# Reading side-chain replacements in a minibinder against a HEPN domain protein

The target is a RiboL-PSP-HEPN domain-containing protein from Janthinobacterium, and the sequence here may be just one domain of it. The site combines helical surfaces, a pair of strands and nearby loops, with both hydrophobic and charged side chains.

Target sequence: MEELVEPDNICELDIRAGMFGWSPRERHALVSSVDIVETVPEAVQRLLMTAKNLVVFSCFHYPFNMVAAQTAFSAIELAVRLRSEADGLSGNLRGLHDSMQRAINQKWIADDATLSRPLRQQQVVSPEAGLTYVEVPAAEQFVEVLGKVFPKYRNEMAHGSSIMDNLGADMVLDANRIINQIFRQTPVSNALP

The binder has 63 residues, with four strands followed by a helix.

Starting design: GIYVIGSEFVKDKDGNWYILNLIINEDPEEPIYYYILKNLDTGEITRYLLDKEEYEELKARLQ

In silico complex, binder last:
């Protein structure tokens, strides 16, 4: 059961973080490993930085990992909306799924050295047999996997869970890389040649 | 208590996506190691017991 942190215990490591060897220094180094490029709109930078701080503070309160992931997903939605507005694209984006699909379809994001993580670690599983480790075919792009998985994961977090995963840092770093790609090339406004 | 040691997204041969959570239950007498698969579409959870060697192997893969 989660408890409200007592003032005298604010800087005590969460025992769950201790099991991973997490520390404020280690968590800070982790989220610092991906920069936020300067072309990212300030409102999006603020959300990403909030998510990064939540990862750092998650060593004191483990559930902040899930809040960090949610904040990172909100940053993606804002990023896609702002880029869509800048490009003059219309249409309501209903949630993270629509946002990710737009970024993929517009080719704002794609696998490259900065975003792709090896897909060879994904396994084919059977609920009846458990994990079966097989090589995953290289044909499926990482961004396409994220486009399927991020919305489903966000929906599961919204339903509440008795088991809190530790994917928060990965989600923040993936979102940071996605957002950097969305804004690495700002559209040229040529309305007045 | 029950602690999640590592997590990842995994896919089955039919294309269904899950969250894998590697878990230790630190029982005072004897720890219990297992992982769960949570289906991302249905929320259904299936649990699989591990011995210590299997636990350490999976833990290393998740890092």
């Amino acid at each position: 059961m989660e408890e409200l942190v007592e003032p005298d215990n604010i800087c005590e490591l969460d025992i769950r973080a201790g099991m991973f060897g997490w520390s404020p220094r280690e968590r800070h180094a982790l989220v610092s490993s991906v920069d936020i490029v300067e072309t990212v709109p300030e409102a999006v930078q603020r959300l990403l930085m909030t998510a990064k701080n939540l990862v750092v503070f998650s060593c004191f309160h483990y559930p902040f990992n899930m809040v960090a992931a949610q904040t990172a997903f909100s940053a993606i939605e804002l990023a896609v909306r702002l880029r869509s507005e800048a490009d003059g694209l219309s249409g309501n984006l209903r949630g993270l799924h629509d946002s990710m699909q737009r970024a993929i379809n517009q080719k704002w994001i794609a696998d490259d050295a900065t975003l792709s993580r090896p897909l060879r670690q994904q396994q084919v599983v059977s609920p009846e047999a458990g994990l079966t480790y097989v090589e995953v075919p290289a044909a499926e792009q990482f961004v396409e996997v994220l486009g399927k998985v991020f919305p489903k994961y966000r929906n599961e977090m919204a339903h509440g869970s008795s088991i809190m995963d530790n994917l928060g840092a990965d989600m923040v770093l993936d979102a940071n890389r996605i957002i950097n790609q969305i804004f690495r090339q700002t559209p040229v406004s040529n309305a007045l040649p | 208590g029950i602690y999640v040691i590592g997590s990842e997204f995994v896919k089955d041969k039919d294309g269904n996506w899950y969250i894998l959570n590697l878990i230790i239950n630190e029982d005072p007498e004897e720890p219990i190691y297992y992982y769960i698969l949570k289906n991302l579409d249905t929320g259904e959870i299936t649990r699989y017991l591990l011995d210590k060697e299997e636990y350490e192997e999976l833990k290393a893969r998740l890092q």

All structures and binding effects described here come from computation rather than experiment. Each mutant is made from the best design so far, and every replacement is in the binder.

## 1. L40Q and R61L

This mutant changes L to Q at position 40 and R to L at position 61. The binder's loop residue L40 rests against target K152, and its helix residue R61 against target Y133. Which bin fits: stronger binder, weaker binder or no change?

Result: A much weaker binder is predicted. No reliable bound structure emerges, so contacts cannot show which replacement is responsible. The starting design stays.

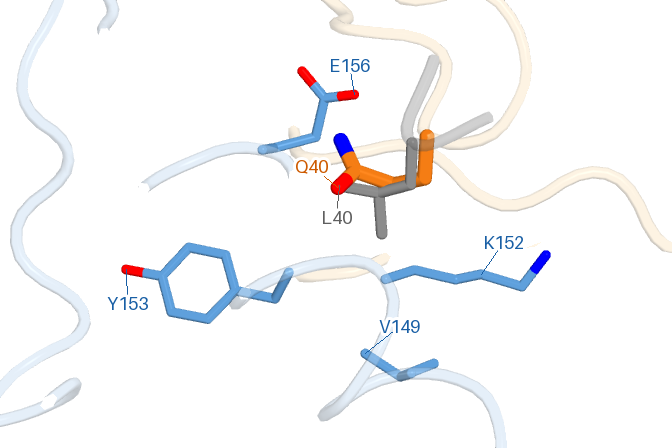
L40Q laid onto the earlier pose, with the old side chain gray, the new one orange and target V149, K152, Y153 and E156 blue. Here and below, any dashes link polar atoms that lie close in one sampled model; some don't hold up in repeat predictions, and the text doesn't count them.

## 2. I5K and D12N

The first strand takes I to K at position 5 and D to N at position 12. Binder I5 touches target M19 and F20, and its backbone hydrogen-bonds to target N166. Binder D12 touches target V125. What's the binding verdict?

Result: Unfavorable, with weaker predicted binding, and the mutant is dropped. Its placement is uncertain. A charged lysine may suit the hydrophobic patch poorly, though position 12 could also contribute.

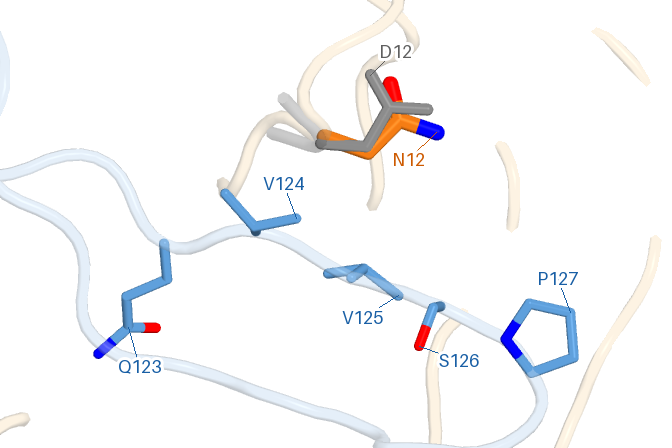
D12N beside target Q123, V124, V125, S126 and P127.

## 3. Y3F and F9Y

Y to F at position 3 removes a hydroxyl, and F to Y at position 9 adds one. Binder Y3 lies against target I15, R16 and M19, while binder F9 sits among target V149, Y153, L167 and M171. Does the pair favor or disfavor binding?

Result: It disfavors binding in the prediction and is not kept. There is no dependable pose to inspect, but burying a hydroxyl in the hydrophobic surroundings of position 9 is a plausible cost.

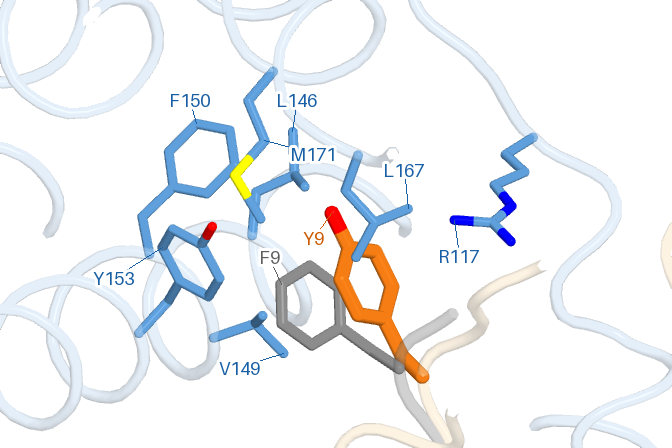
F9Y among target residues including V149, F150, Y153, L167 and M171.

## 4. V4Y and K38Y

The replacements are V to Y at position 4 and K to Y at position 38. Binder V4, in the first strand, only grazes the target around F20 and M164. Binder K38, in the third, forms a salt bridge with target E156 and a hydrogen bond with target S161. Could these changes weaken the interaction?

Result: Unlikely; they are predicted to strengthen it greatly, and this becomes the best design so far. Binder Y4 lies against target M19, F20 and M164 and makes a backbone-to-backbone hydrogen bond with M19. Binder Y38 hydrogen-bonds to target E156 and S161 while contacting E156 and I163. The rings probably cover surface that the old side chains leave open, outweighing binder Y3's lost contact with target I15 and R16. Neither replacement can be credited alone.

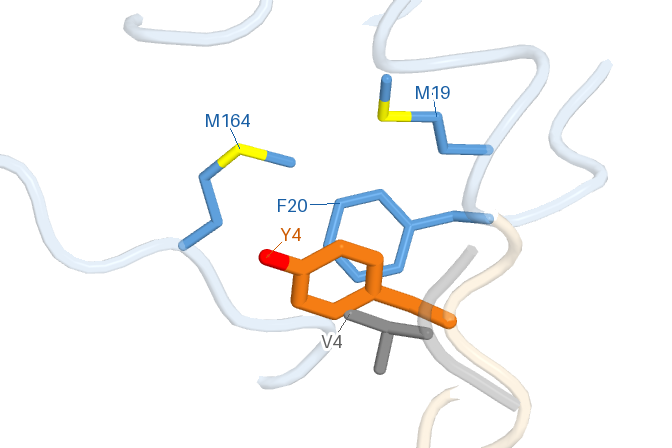
V4Y with target M19, F20 and M164, the old binder laid onto the new pose.

## 5. Y4I and K13E

This mutant has Y to I at position 4 and K to E at position 13. Binder Y4 covers target M19, F20 and M164, whereas the binder's loop residue K13 has no stable partner. Is the pair harmful or helpful?

Result: Harmful, according to the prediction, so it is discarded. Binder I4 keeps the same partners and backbone bond, and E13 stays free. Isoleucine may cover the patch less fully than a ring, but contacts also shift elsewhere, with binder F9 leaving target M171.

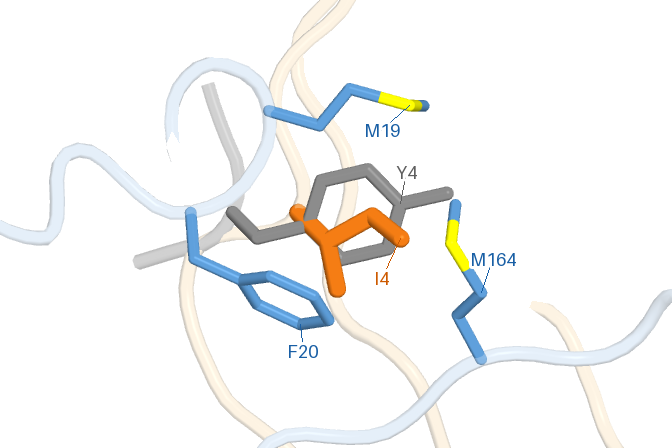
Y4I against target M19, F20 and M164.

## 6. L40I and Y48F

Here the changes are L to I at position 40 and Y to F at position 48. Binder L40 now touches target K152 and E156, while binder Y48, in the fourth strand, makes no lasting contact. Is this a stronger binder, a weaker binder or no change?

Result: A much weaker binder, as modelled, and it is not kept. Binder I40 retains target K152 but loses E156, and binder F48 meets target P127 and G130. Isoleucine's branching near the backbone may suit the loop poorly, but the contacts do not explain so large a drop.

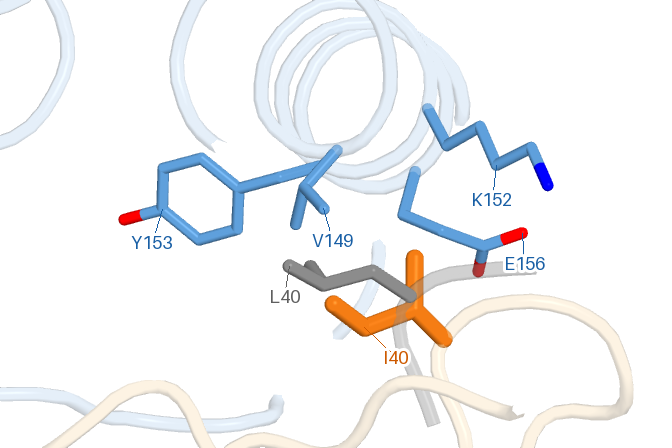
L40I near target V149, K152, Y153 and E156.

## 7. Y3L and L58P

The mutant carries Y to L at position 3 and L to P at position 58. Binder Y3 now only brushes target G18 and M19, and the binder's helix residue L58 touches target Y133. What's the verdict on binding?

Result: Indifferent, with no real change predicted, so the best design so far stands. Both new residues keep the old contacts. Proline usually disrupts a helix, but may be tolerated this close to the chain's end.

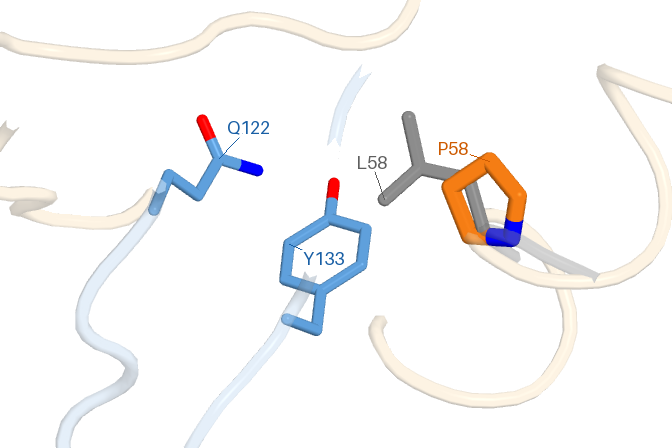
L58P beside target Q122 and Y133.

## 8. W17F and D41Y

W to F at position 17 comes with D to Y at position 41. Binder W17, in the second strand, lies on target V145, V149 and K152, and the binder's loop residue D41 forms a salt bridge with that same lysine. Is binding favored or disfavored?

Result: Predicted binding is disfavored, and the mutant is dropped. Binder F17 touches target L119, V145, K148 and V149, but not K152. Binder Y41 does touch that lysine but cannot pair with its charge. The lost salt bridge, the smaller ring at position 17, or both may be responsible.

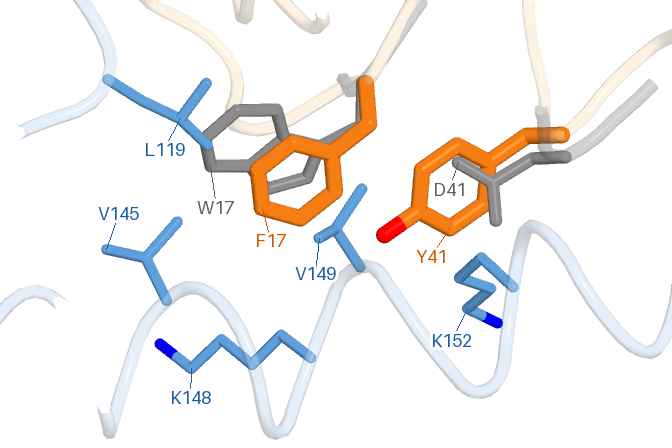
W17F and D41Y with target L119, V145, K148, V149 and K152.

## 9. Y4I and L62W

Y to I at position 4 is now paired with L to W at position 62. Binder Y4 sits on target M19, F20 and M164, while binder L62, at the helix end, scarcely reaches target R120. Could this weaken the interaction?

Result: Yes, it is predicted to, and neither replacement is kept. Binder I4 again holds the same partners, and W62 finds no stable contact. Two setbacks sharing isoleucine suggest that the ring matters, although each includes a second replacement.

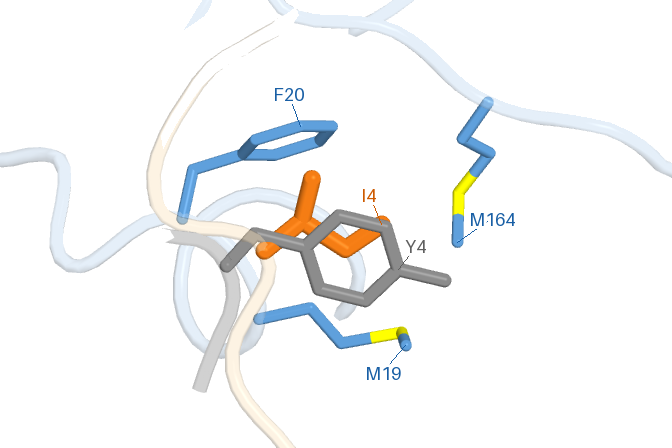
Y4I with target M19, F20 and M164 nearby.

## 10. N21H and Y38K

The replacements are N to H at position 21 and Y to K at position 38. Binder N21, in the second strand, hydrogen-bonds to the backbone of target M164. Binder Y38 engages target E156, S161 and I163. Are the changes harmful or helpful?

Result: Very harmful, by the prediction, so both are discarded. Binder H21 touches target I163 and D165 without the backbone bond. Binder K38 regains its salt bridge to target E156 but lacks the tyrosine's other partners, and binder Y4 comes away from target M19 and F20. These neighboring contacts may depend on one another.

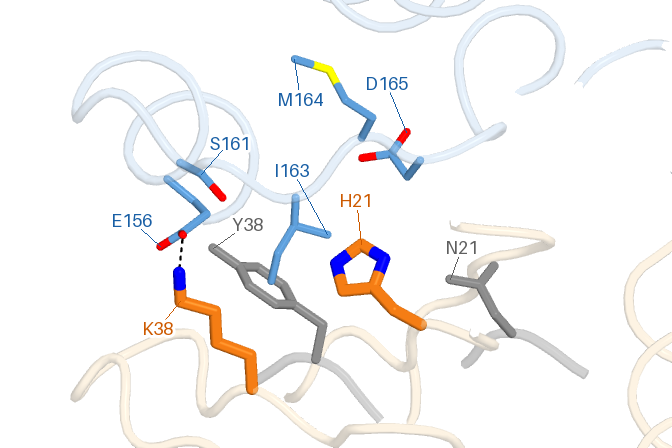
Y38K and N21H with target E156, S161, I163, M164 and D165.

## 11. Y4V and N21H

This mutant combines Y to V at position 4 with N to H at position 21. Binder Y4 and N21 both engage target M164, and the tyrosine also covers target M19 and F20. Where does it belong: stronger binder, weaker binder or no change?

Result: A far weaker binder is expected, and it is set aside. No trustworthy pose is found. Shrinking the ring while altering a nearby hydrogen-bonding group may remove two supports from one patch.

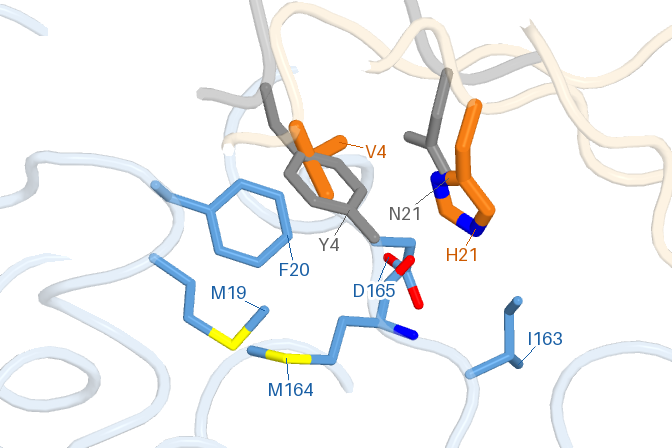
Y4V and N21H near target M19, F20, I163, M164 and D165.

## 12. N21L and Y48A

Here N to L at position 21 accompanies Y to A at position 48. Binder N21 bonds to the backbone of target M164, and binder Y48 has no consistent partner. What's the binding verdict?

Result: Unfavorable, with much weaker computed binding, so the mutant is dropped. Binder L21 touches target I163, binder A48 makes no stable contact, and binder Y4 loses target M19. Leucine's side chain cannot hydrogen-bond, and histidine also misses the bond in mutant 10. Asparagine's short polar side chain therefore seems important, though no mutant isolates it.

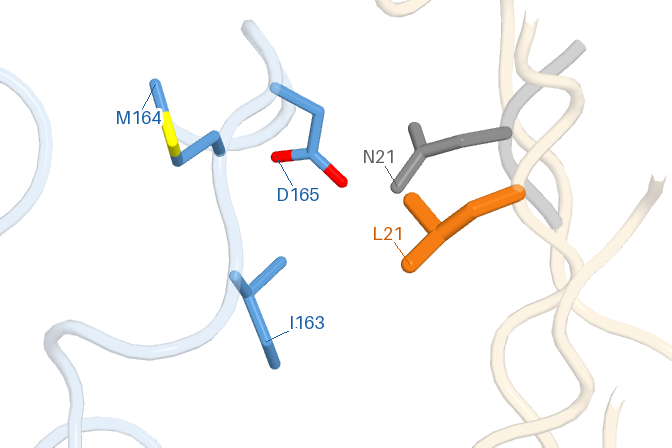
N21L beside target I163, M164 and D165.

## 13. K11D and R61H

The changes are K to D at position 11 and R to H at position 61. Binder K11, in the first strand, forms a salt bridge with target E140, and binder R61 rests on target Y133. Does this favor or disfavor binding?

Result: It favors binding in the prediction and becomes the best design so far. Binder D11 forms a salt bridge with target R120, a hydrogen bond with Q123 and a backbone-to-backbone bond with V124. Binder H61 stays on target Y133, joined by binder E57, and binder Y48 bonds to the backbone of target P127. The charge reversal plausibly seats the binder against the target's strands, but histidine's share cannot be separated.

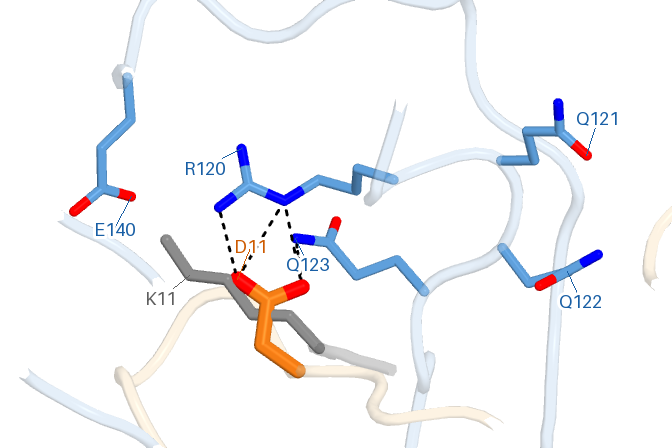
K11D with target R120, Q121, Q122, Q123 and E140.

## 14. I2V and Y18L

This mutant has I to V at position 2 and Y to L at position 18. Binder I2 only skims target M19, while binder Y18, in the second strand, leans on target V124. Could the pair weaken the interaction?

Result: Yes, a large weakening is predicted, and it is not kept. Without a reliable pose the cause is unclear, though the ring at position 18 may support either the interface or the binder's own sheet.

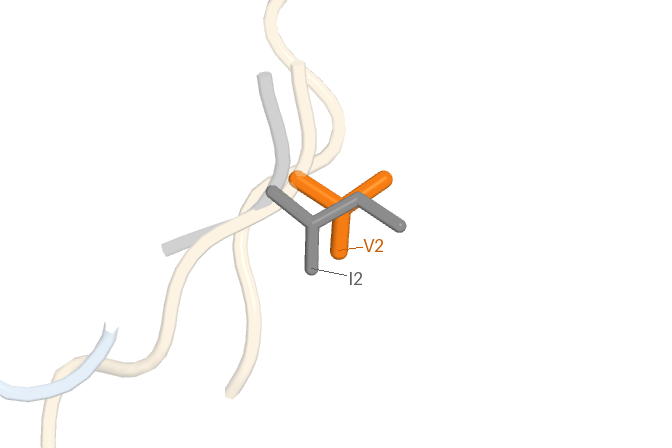
I2V laid onto the earlier pose, with no target residue close enough to draw.

## 15. D11K and Y38K

D to K at position 11 and Y to K at position 38 restore two starting lysines. Binder D11 engages target R120, Q123 and V124, and binder Y38 engages target E156, S161 and I163. Is the reversal harmful or helpful?

Result: Very harmful, as computed, so it is discarded. The binder shifts, and its K11 pairs with target E140 and the backbone of V125. Binder K38 still reaches target E156 and S161, but not I163. As in mutant 10, binder Y4 loses target M19 and F20, suggesting that the tyrosine at position 38 helps hold it in place.

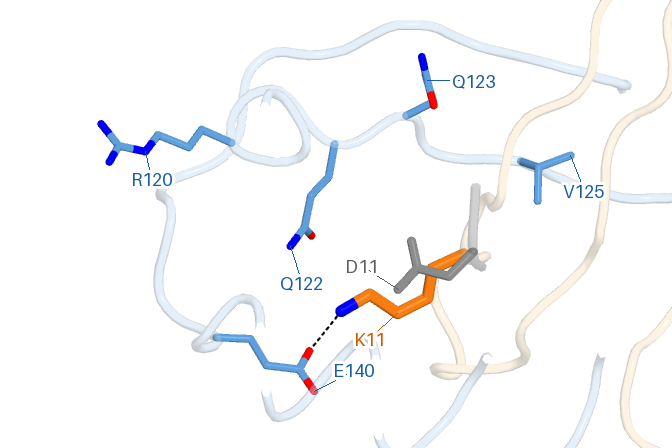
D11K with target R120, Q122, Q123, V125 and E140.

## What this target wants from a binder

Mutant 13 is the best design overall, with far stronger predicted binding than the start and a confidently modelled interface. It carries V to Y at position 4, K to D at position 11, K to Y at position 38 and R to H at position 61.

Final design: GIYYIGSEFVDDKDGNWYILNLIINEDPEEPIYYYILYNLDTGEITRYLLDKEEYEELKAHLQ

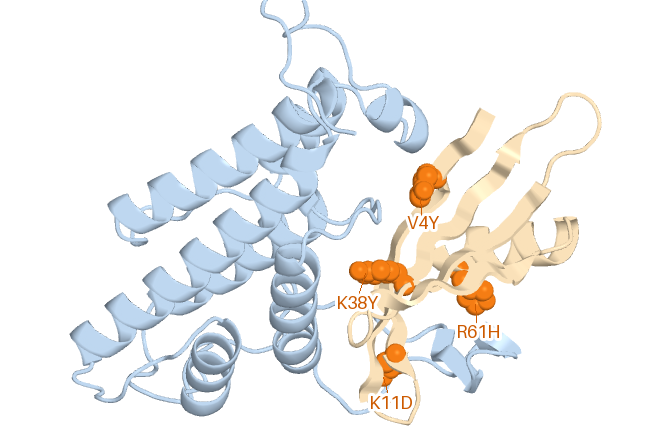
The final complex, with the target pale blue, the binder pale orange and side chains that differ from the start as orange spheres.

Because replacements come in pairs, preferences at single positions are inferences. The predictions favor aromatic side chains over the target's hydrophobic patches: tyrosine at position 4 on target M19, F20 and M164, phenylalanine at 9 among target V149, Y153, L167 and M171, tryptophan at 17 on target V145 and V149, and tyrosine at 18 on target V124.

They also favor well-matched polar groups: tyrosine at 38 for target E156 and S161, asparagine at 21 for the backbone of target M164, and aspartates at 11 and 41 for target R120 and K152. Leucine appears preferable at 40, while positions 3 and 58 seem tolerant.

The predictions argue against lysine at 5, 11 or 38, smaller side chains at 4, 17 or 18, an added hydroxyl at 9, and giving up the hydrogen bond at 21 or the salt bridge at 41.